Interviewer: The target is the cyanophage baseplate Pam3 plug gp18 domain-containing protein from Serratia, possibly just one domain of it: MIQNIPLEKLPNQSLTIRLQDHRYEIELKTISDDLMSISITRDNINLIRGIRCVPQMFFLPKHLEMGLGNFYFLTVNDEYPNCQKFGSDHVLYYSDEV

The starting minibinder is: MIVEVEVISKDGSLGFSKEIDLDDGPERIRAKLSALKSFAESFFEDEKEREEAVNFIDELMKKV

Designer: Structures and outcomes alike are computed, with each effect judged by a prediction model's interface score and nothing measured in a lab.

Interviewer: What happens with lysine in place of the binder's Ser13?

Designer: Predicted binding is improved, and this mutant becomes the reference. Both residues make the same backbone hydrogen bond from this loop to the target's Gln20, so the contacts don't explain the gain. A positive charge may suit the nearby target Asp21.

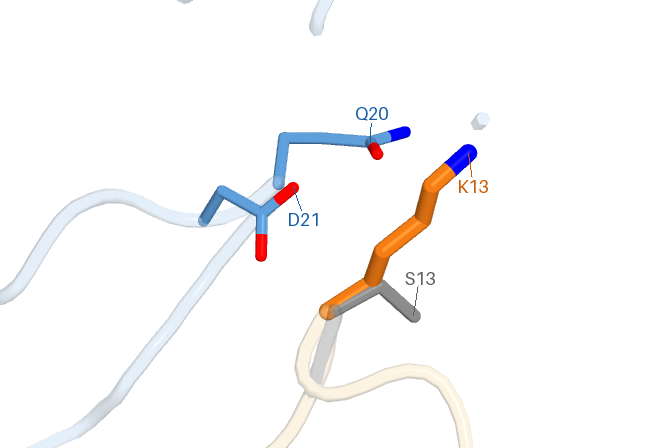
Lysine in place of Ser13 near target Gln20 and Asp21, with the old side chain gray, the new one orange and target residues blue. Dashes in these pictures mark polar contacts in a single prediction; a bond that most other predictions lack is treated as absent in the text.

Interviewer: What about glutamate in place of both Ser17 and Ser38, with asparagine in place of Ser42?

Designer: The modelled interface improves, and all three are kept. On the binder's second strand, Glu17 retains the backbone bond to the target's Thr16, adds packing against it, and takes over a salt bridge to the target's Arg23 from the binder's Glu4. In the helix, position 38 still has no steady contact, and position 42 still rests on the target's Pro6. No single substitution can be credited.

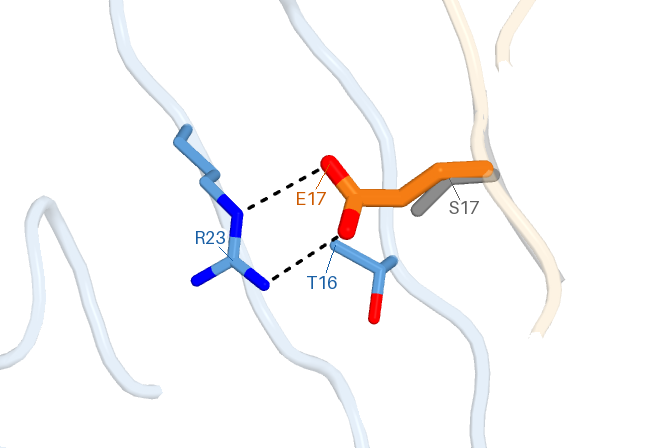
Glutamate in place of Ser17, with target Thr16 and Arg23.

Interviewer: And glutamine in place of Leu14, on that strand?

Designer: It is inferior by the score, so leucine stays. Leu14 lies against the target's Met1 and Leu19, whereas glutamine trades both for a hydrogen bond to the target's Gln3. That probably repays too little of the lost hydrophobic contact.

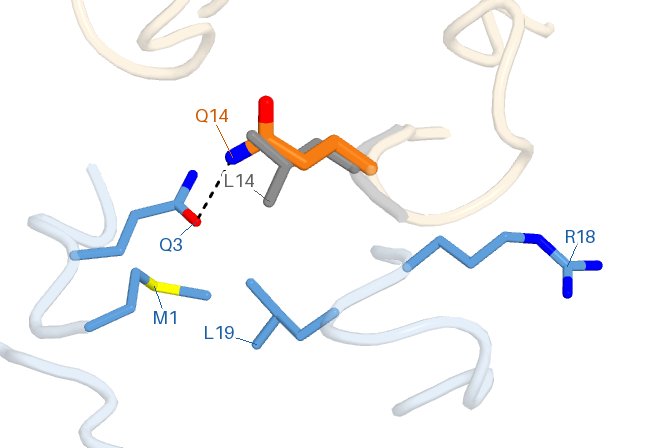
Glutamine in place of Leu14, with target Met1, Gln3, Arg18 and Leu19.

Interviewer: In the helix, suppose we put isoleucine in place of Ala35, tyrosine in place of Phe39 and leucine in place of Phe43?

Designer: Predicted binding is greatly reduced, and the reference stands. Ala35 only grazes the target, but Phe39 covers its Pro6 and Ile17, and Phe43 its Gln3, Pro6 and Leu19. The mutant cannot be placed reliably. Disturbing both rings is a plausible cause, though the substitutions can't be separated.

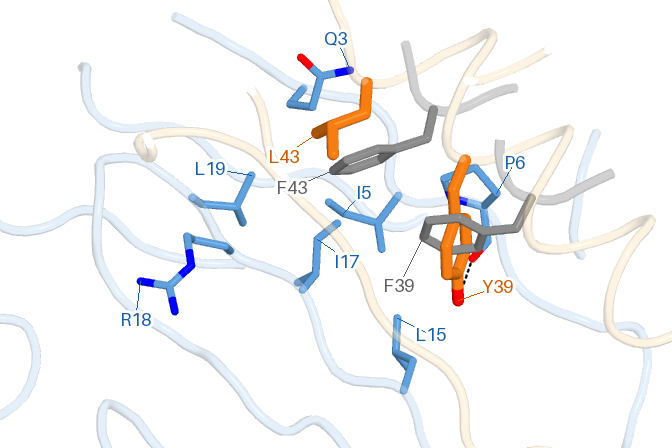
Leucine in place of Phe43 and tyrosine in place of Phe39, with target residues including Gln3, Pro6, Ile17 and Leu19.

Interviewer: How does tyrosine in place of Leu14 fare?

Designer: It is superior by the score and becomes the reference. Tyrosine preserves the packing on the target's Met1 and Leu19, and also packs against and hydrogen-bonds to its Gln20. Unlike glutamine, it adds a polar contact without surrendering the hydrophobic ones. The pose shifts too, bringing the binder's Lys18 into a salt bridge with the target's Glu8, so the benefit may not be entirely local.

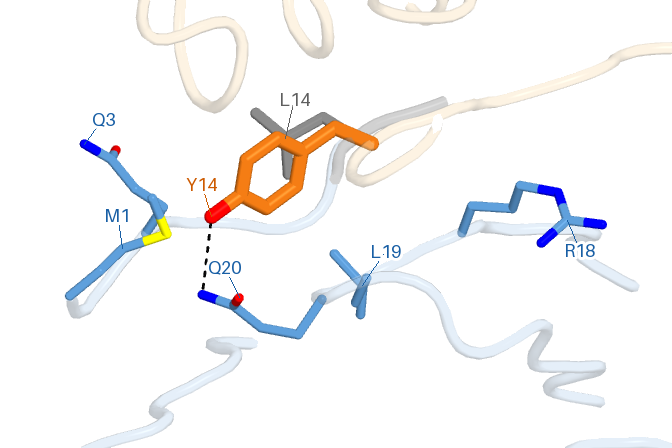
Tyrosine in place of Leu14, with target residues including Met1, Leu19 and Gln20.

Interviewer: What does aspartate in place of Lys13 do?

Designer: The modelled interface deteriorates sharply, so lysine stays. The backbone bonds to the target's Gln20 and Asp21 survive, but a negative side chain now sits close to Asp21. Repulsion is the likely problem.

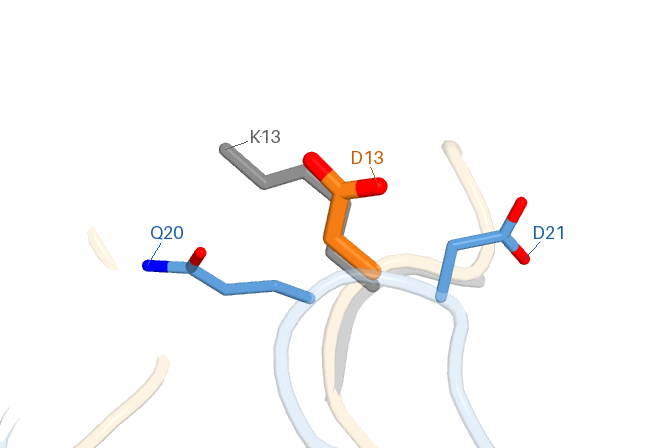
Aspartate in place of Lys13, with target Gln20 and Asp21.

Interviewer: And methionine in place of Phe16, with serine in place of Ala31?

Designer: Predicted binding is improved, and both enter the reference. On the strand, Met16 keeps phenylalanine's contacts with the target's Pro6 and Ile17 but loses its Leu15. In the helix, Ser31 hydrogen-bonds to the target's Glu8, which alanine cannot do with its side chain, while the binder's Lys32 loses its salt bridge there. Either substitution could be responsible.

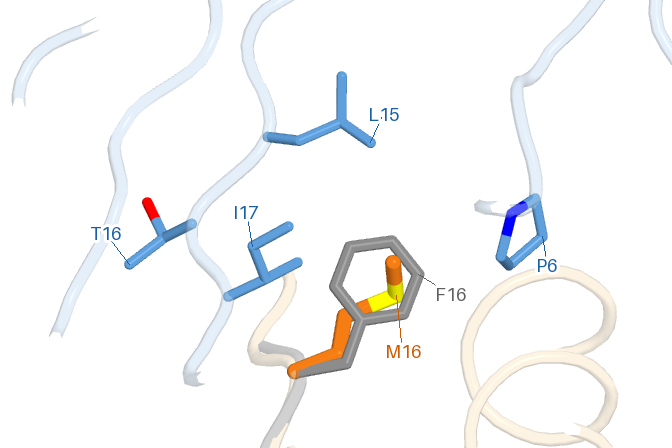
Methionine in place of Phe16, with target Pro6, Leu15, Thr16 and Ile17.

Interviewer: What comes of asparagine in place of Phe43?

Designer: This mutant is far inferior by the score and is dropped. The ring now touches the target's Met1, Gln3, Asn4, Ile5, Leu19 and Tyr94. Asparagine manages only Gln3 packing and a hydrogen bond to the Asn4 backbone. A small polar group apparently can't fill this largely hydrophobic site.

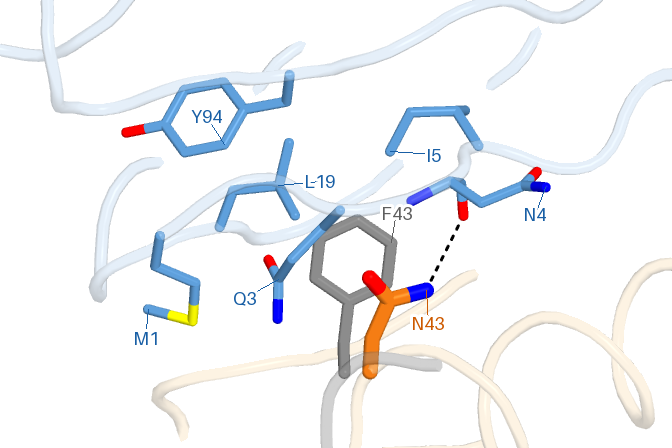
Asparagine in place of Phe43, with target Met1, Gln3, Asn4, Ile5, Leu19 and Tyr94.

Interviewer: Near the start of the helix, what about glutamate in place of Arg28?

Designer: Predicted binding is essentially unchanged, and arginine stays. Its salt bridge to the target's Glu8 and packing on the target's Leu10 both disappear. However, the binder's Lys32 forms a bridge to Glu8 and its Ser31 packs there, which may compensate.

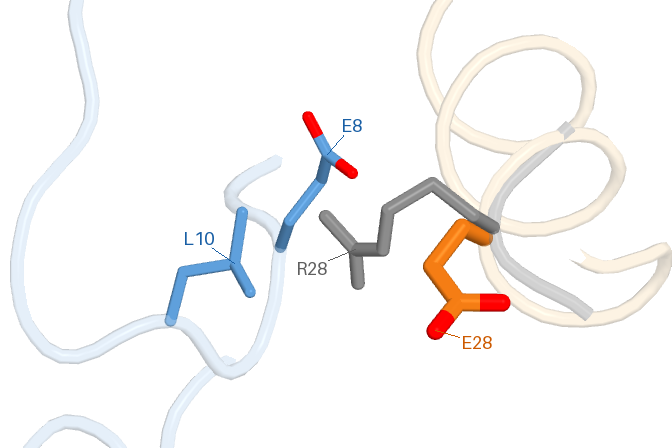
Glutamate in place of Arg28, with target Glu8 and Leu10.

Interviewer: And serine in place of Arg28?

Designer: The score is again about level, so the reference holds. The same contacts go, and the same neighbours step in. With both an acidic and a small neutral residue tolerated, Arg28 seems dispensable here.

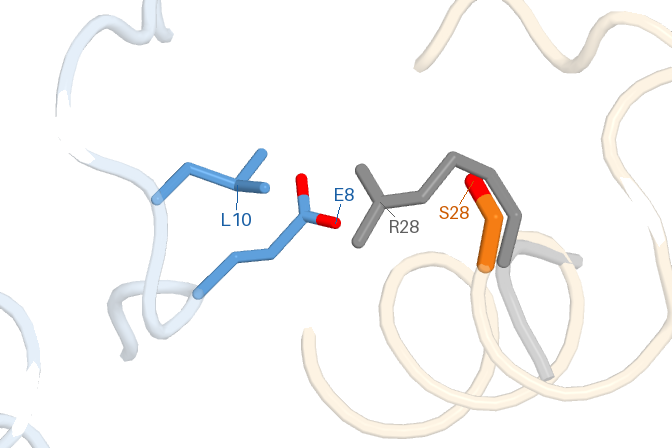
Serine in place of Arg28, with target Glu8 and Leu10.

Interviewer: How about glutamate in place of Lys13, asparagine in place of Lys32 and tyrosine in place of Phe43?

Designer: The modelled interface deteriorates badly, and none is kept. Glu13 retains the backbone bonds but again brings an acid toward the target's Asp21. Tyr43 gains hydrogen bonds to the target backbone at Gln3 and Asn4, yet loses the target's Ile5 and Tyr94. Position 32 only brushes the target either way. I suspect positions 13 and 43, without being able to divide the blame.

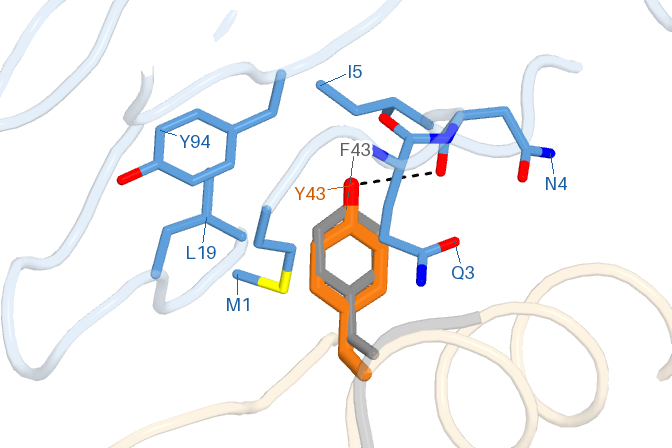
Tyrosine in place of Phe43, with target Met1, Gln3, Asn4, Ile5, Leu19 and Tyr94.

Interviewer: What if we have valine in place of Ile8, tryptophan in place of Lys13 and isoleucine in place of Tyr14?

Designer: Predicted binding is much reduced, so the reference remains. Position 8, on the first strand, has little contact to lose, and Trp13 adds packing on the target's Gln20 and Asp21. Ile14, though, gives up the target's Met1 and Leu19 and the hydrogen bond to Gln20. That loss may matter, as may removing lysine's charge.

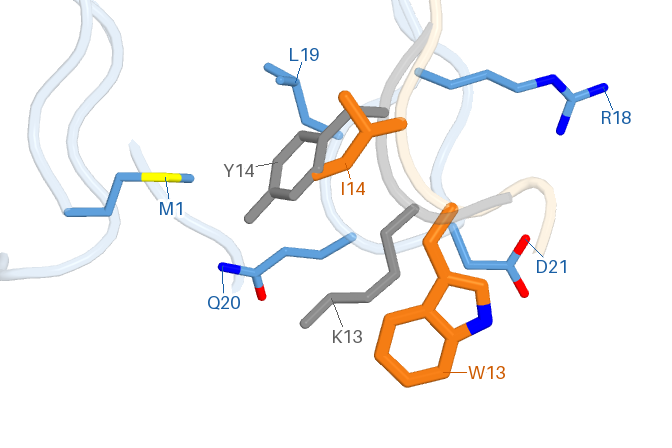
Tryptophan in place of Lys13 and isoleucine in place of Tyr14, with target Met1, Arg18, Leu19, Gln20 and Asp21.

Interviewer: And asparagine in place of Gly12, with isoleucine in place of Phe39?

Designer: The pair is inferior by the score and is set aside. In the loop, Asn12 gains a hydrogen bond to the target's Arg18 through its backbone. Phe39 spans the target's Pro6, Ile17 and Leu19, but the smaller isoleucine reaches only Pro6. The lost coverage plausibly outweighs the new bond, although neither substitution is tested alone.

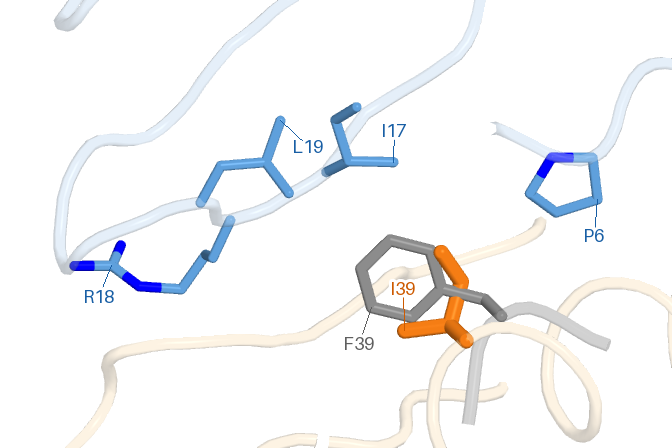
Isoleucine in place of Phe39, with target Pro6, Ile17, Arg18 and Leu19.

Interviewer: What happens with tyrosine in place of Gly15, valine in place of Met16 and tyrosine in place of Ser31?

Designer: The modelled interface deteriorates severely, and all are discarded. In the reference, Gly15 pairs with the backbone of the target's Arg18, Met16 supplies packing and Ser31 bonds to the target's Glu8. Large rings at two small positions could crowd the interface, but the mutant has no dependable pose to check.

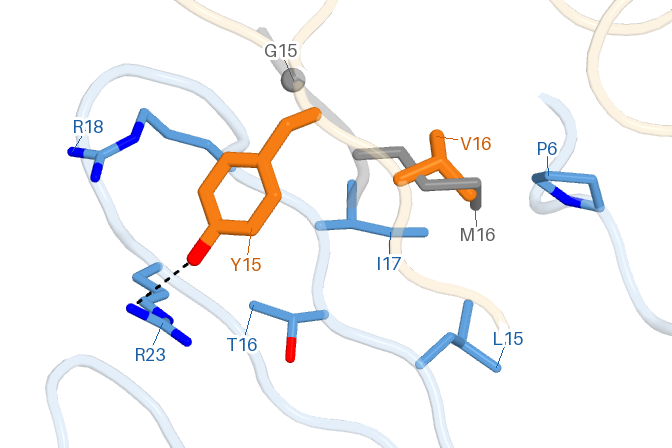
Tyrosine in place of Gly15 and valine in place of Met16, with target residues including Pro6, Ile17 and Arg18.

Interviewer: What about just leucine in place of Met16?

Designer: Predicted binding is reduced, so methionine stays. Leucine keeps the target's Ile17 but exchanges its Pro6 for its Leu15, and the binder's Glu17 and Arg28 each lose a contact. The unbranched, flexible methionine may simply fit better.

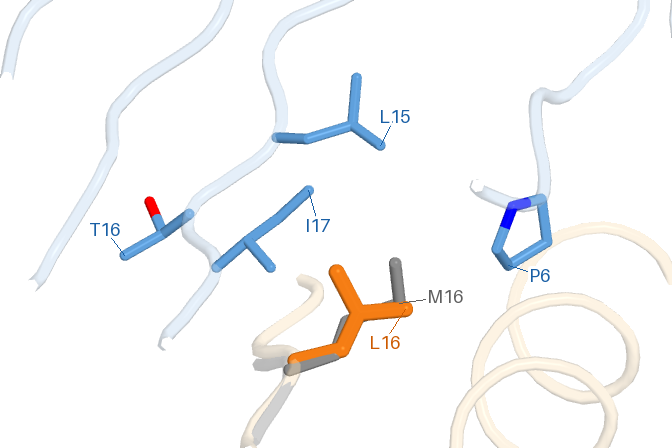
Leucine in place of Met16, with target Pro6, Leu15, Thr16 and Ile17.

Interviewer: And glycine in place of Lys32, with leucine in place of Glu38?

Designer: The mutant roughly ties with the reference, which is retained. Gly32 uses its backbone to bond to the target's Glu8, which lysine hardly touches. Leu38 keeps glutamate's packing on the target's Pro6 but loses a hydrogen bond to its Asn4. These effects may be small, or may cancel.

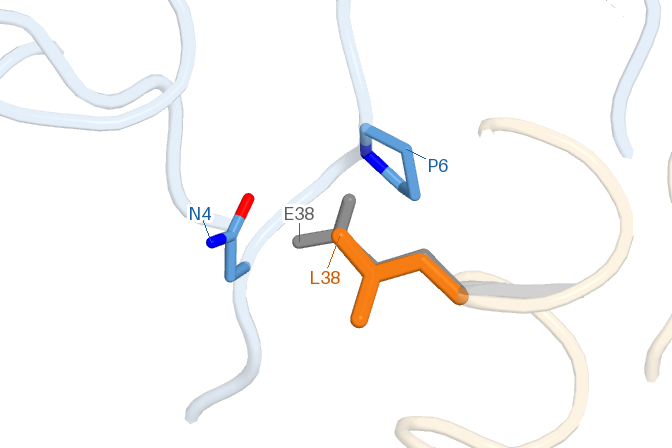
Leucine in place of Glu38, with target Asn4 and Pro6.

Interviewer: What does serine in place of Glu17 do, restoring the original residue?

Designer: The modelled interface holds about steady, and glutamate stays. The backbone bond to the target's Thr16 persists, and only the packing on it goes. The earlier bridge to the target's Arg23 is already absent from this reference, so the side chain seems to contribute little here.

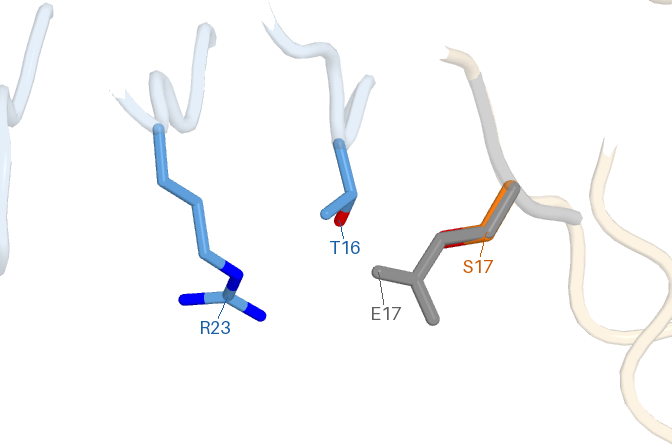
Serine in place of Glu17, with target Thr16 and Arg23.

Interviewer: And next door, leucine in place of Lys18?

Designer: Predicted binding is steeply reduced, so lysine is kept. Its salt bridge to the target's Glu8 vanishes, and leucine finds no lasting contact. This bridge appears much harder to replace than the one from the binder's Arg28.

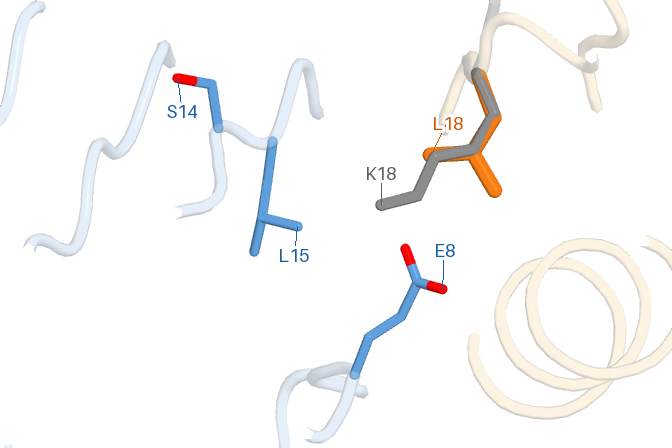
Leucine in place of Lys18, with target Glu8, Ser14 and Leu15.

Interviewer: How about aspartate in place of Tyr14, with asparagine in place of Met16?

Designer: The result is far inferior by the score and is not adopted. The reference's side chains pack on the target's Met1, Leu19, Pro6 and Ile17, while the mutant has no trustworthy placement. Two short polar residues probably leave that hydrophobic surface poorly covered.

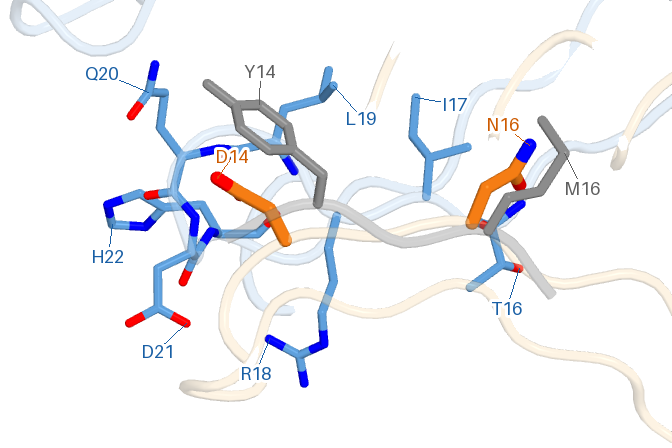
Aspartate in place of Tyr14 and asparagine in place of Met16, laid onto the reference pose, with target Thr16 through His22.

Interviewer: Which design is best overall?

Designer: The reference carrying Lys13, Tyr14, Met16, Glu17, Ser31, Glu38 and Asn42. It is far superior to the start by the score, with a confidently predicted interface.

Its sequence is: MIVEVEVISKDGKYGMEKEIDLDDGPERIRSKLSALKEFAENFFEDEKEREEAVNFIDELMKKV

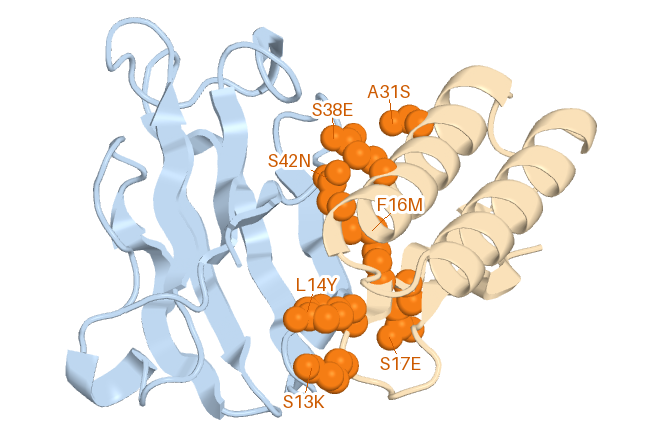
The final complex, with the target pale blue, the binder pale orange and side chains that differ from the start as orange spheres.

Interviewer: So what does this target want from a binder?

Designer: The predictions favor backbone pairing from binder positions 13, 15 and 17 along the target's Thr16 to Asp21, supported by hydrophobic packing. The binder's Phe43 fills the site around the target's Met1, Ile5, Leu19 and Tyr94. Its Phe39 and Met16 cover the target's Pro6 and Ile17, and its Tyr14 combines packing with a hydrogen bond to the target's Gln20.

They also favor lysine at binder position 18, facing the target's Glu8, and at 13, near the target's Asp21. Binder positions 17 and 28 look tolerant, as do 32 and 38 when changed together. The things to avoid are an acid at 13, losing the charge at 18, small polar residues at 14 or 43, leucine at 16 and, less certainly, a smaller residue at 39 or bulk at 15 and 31.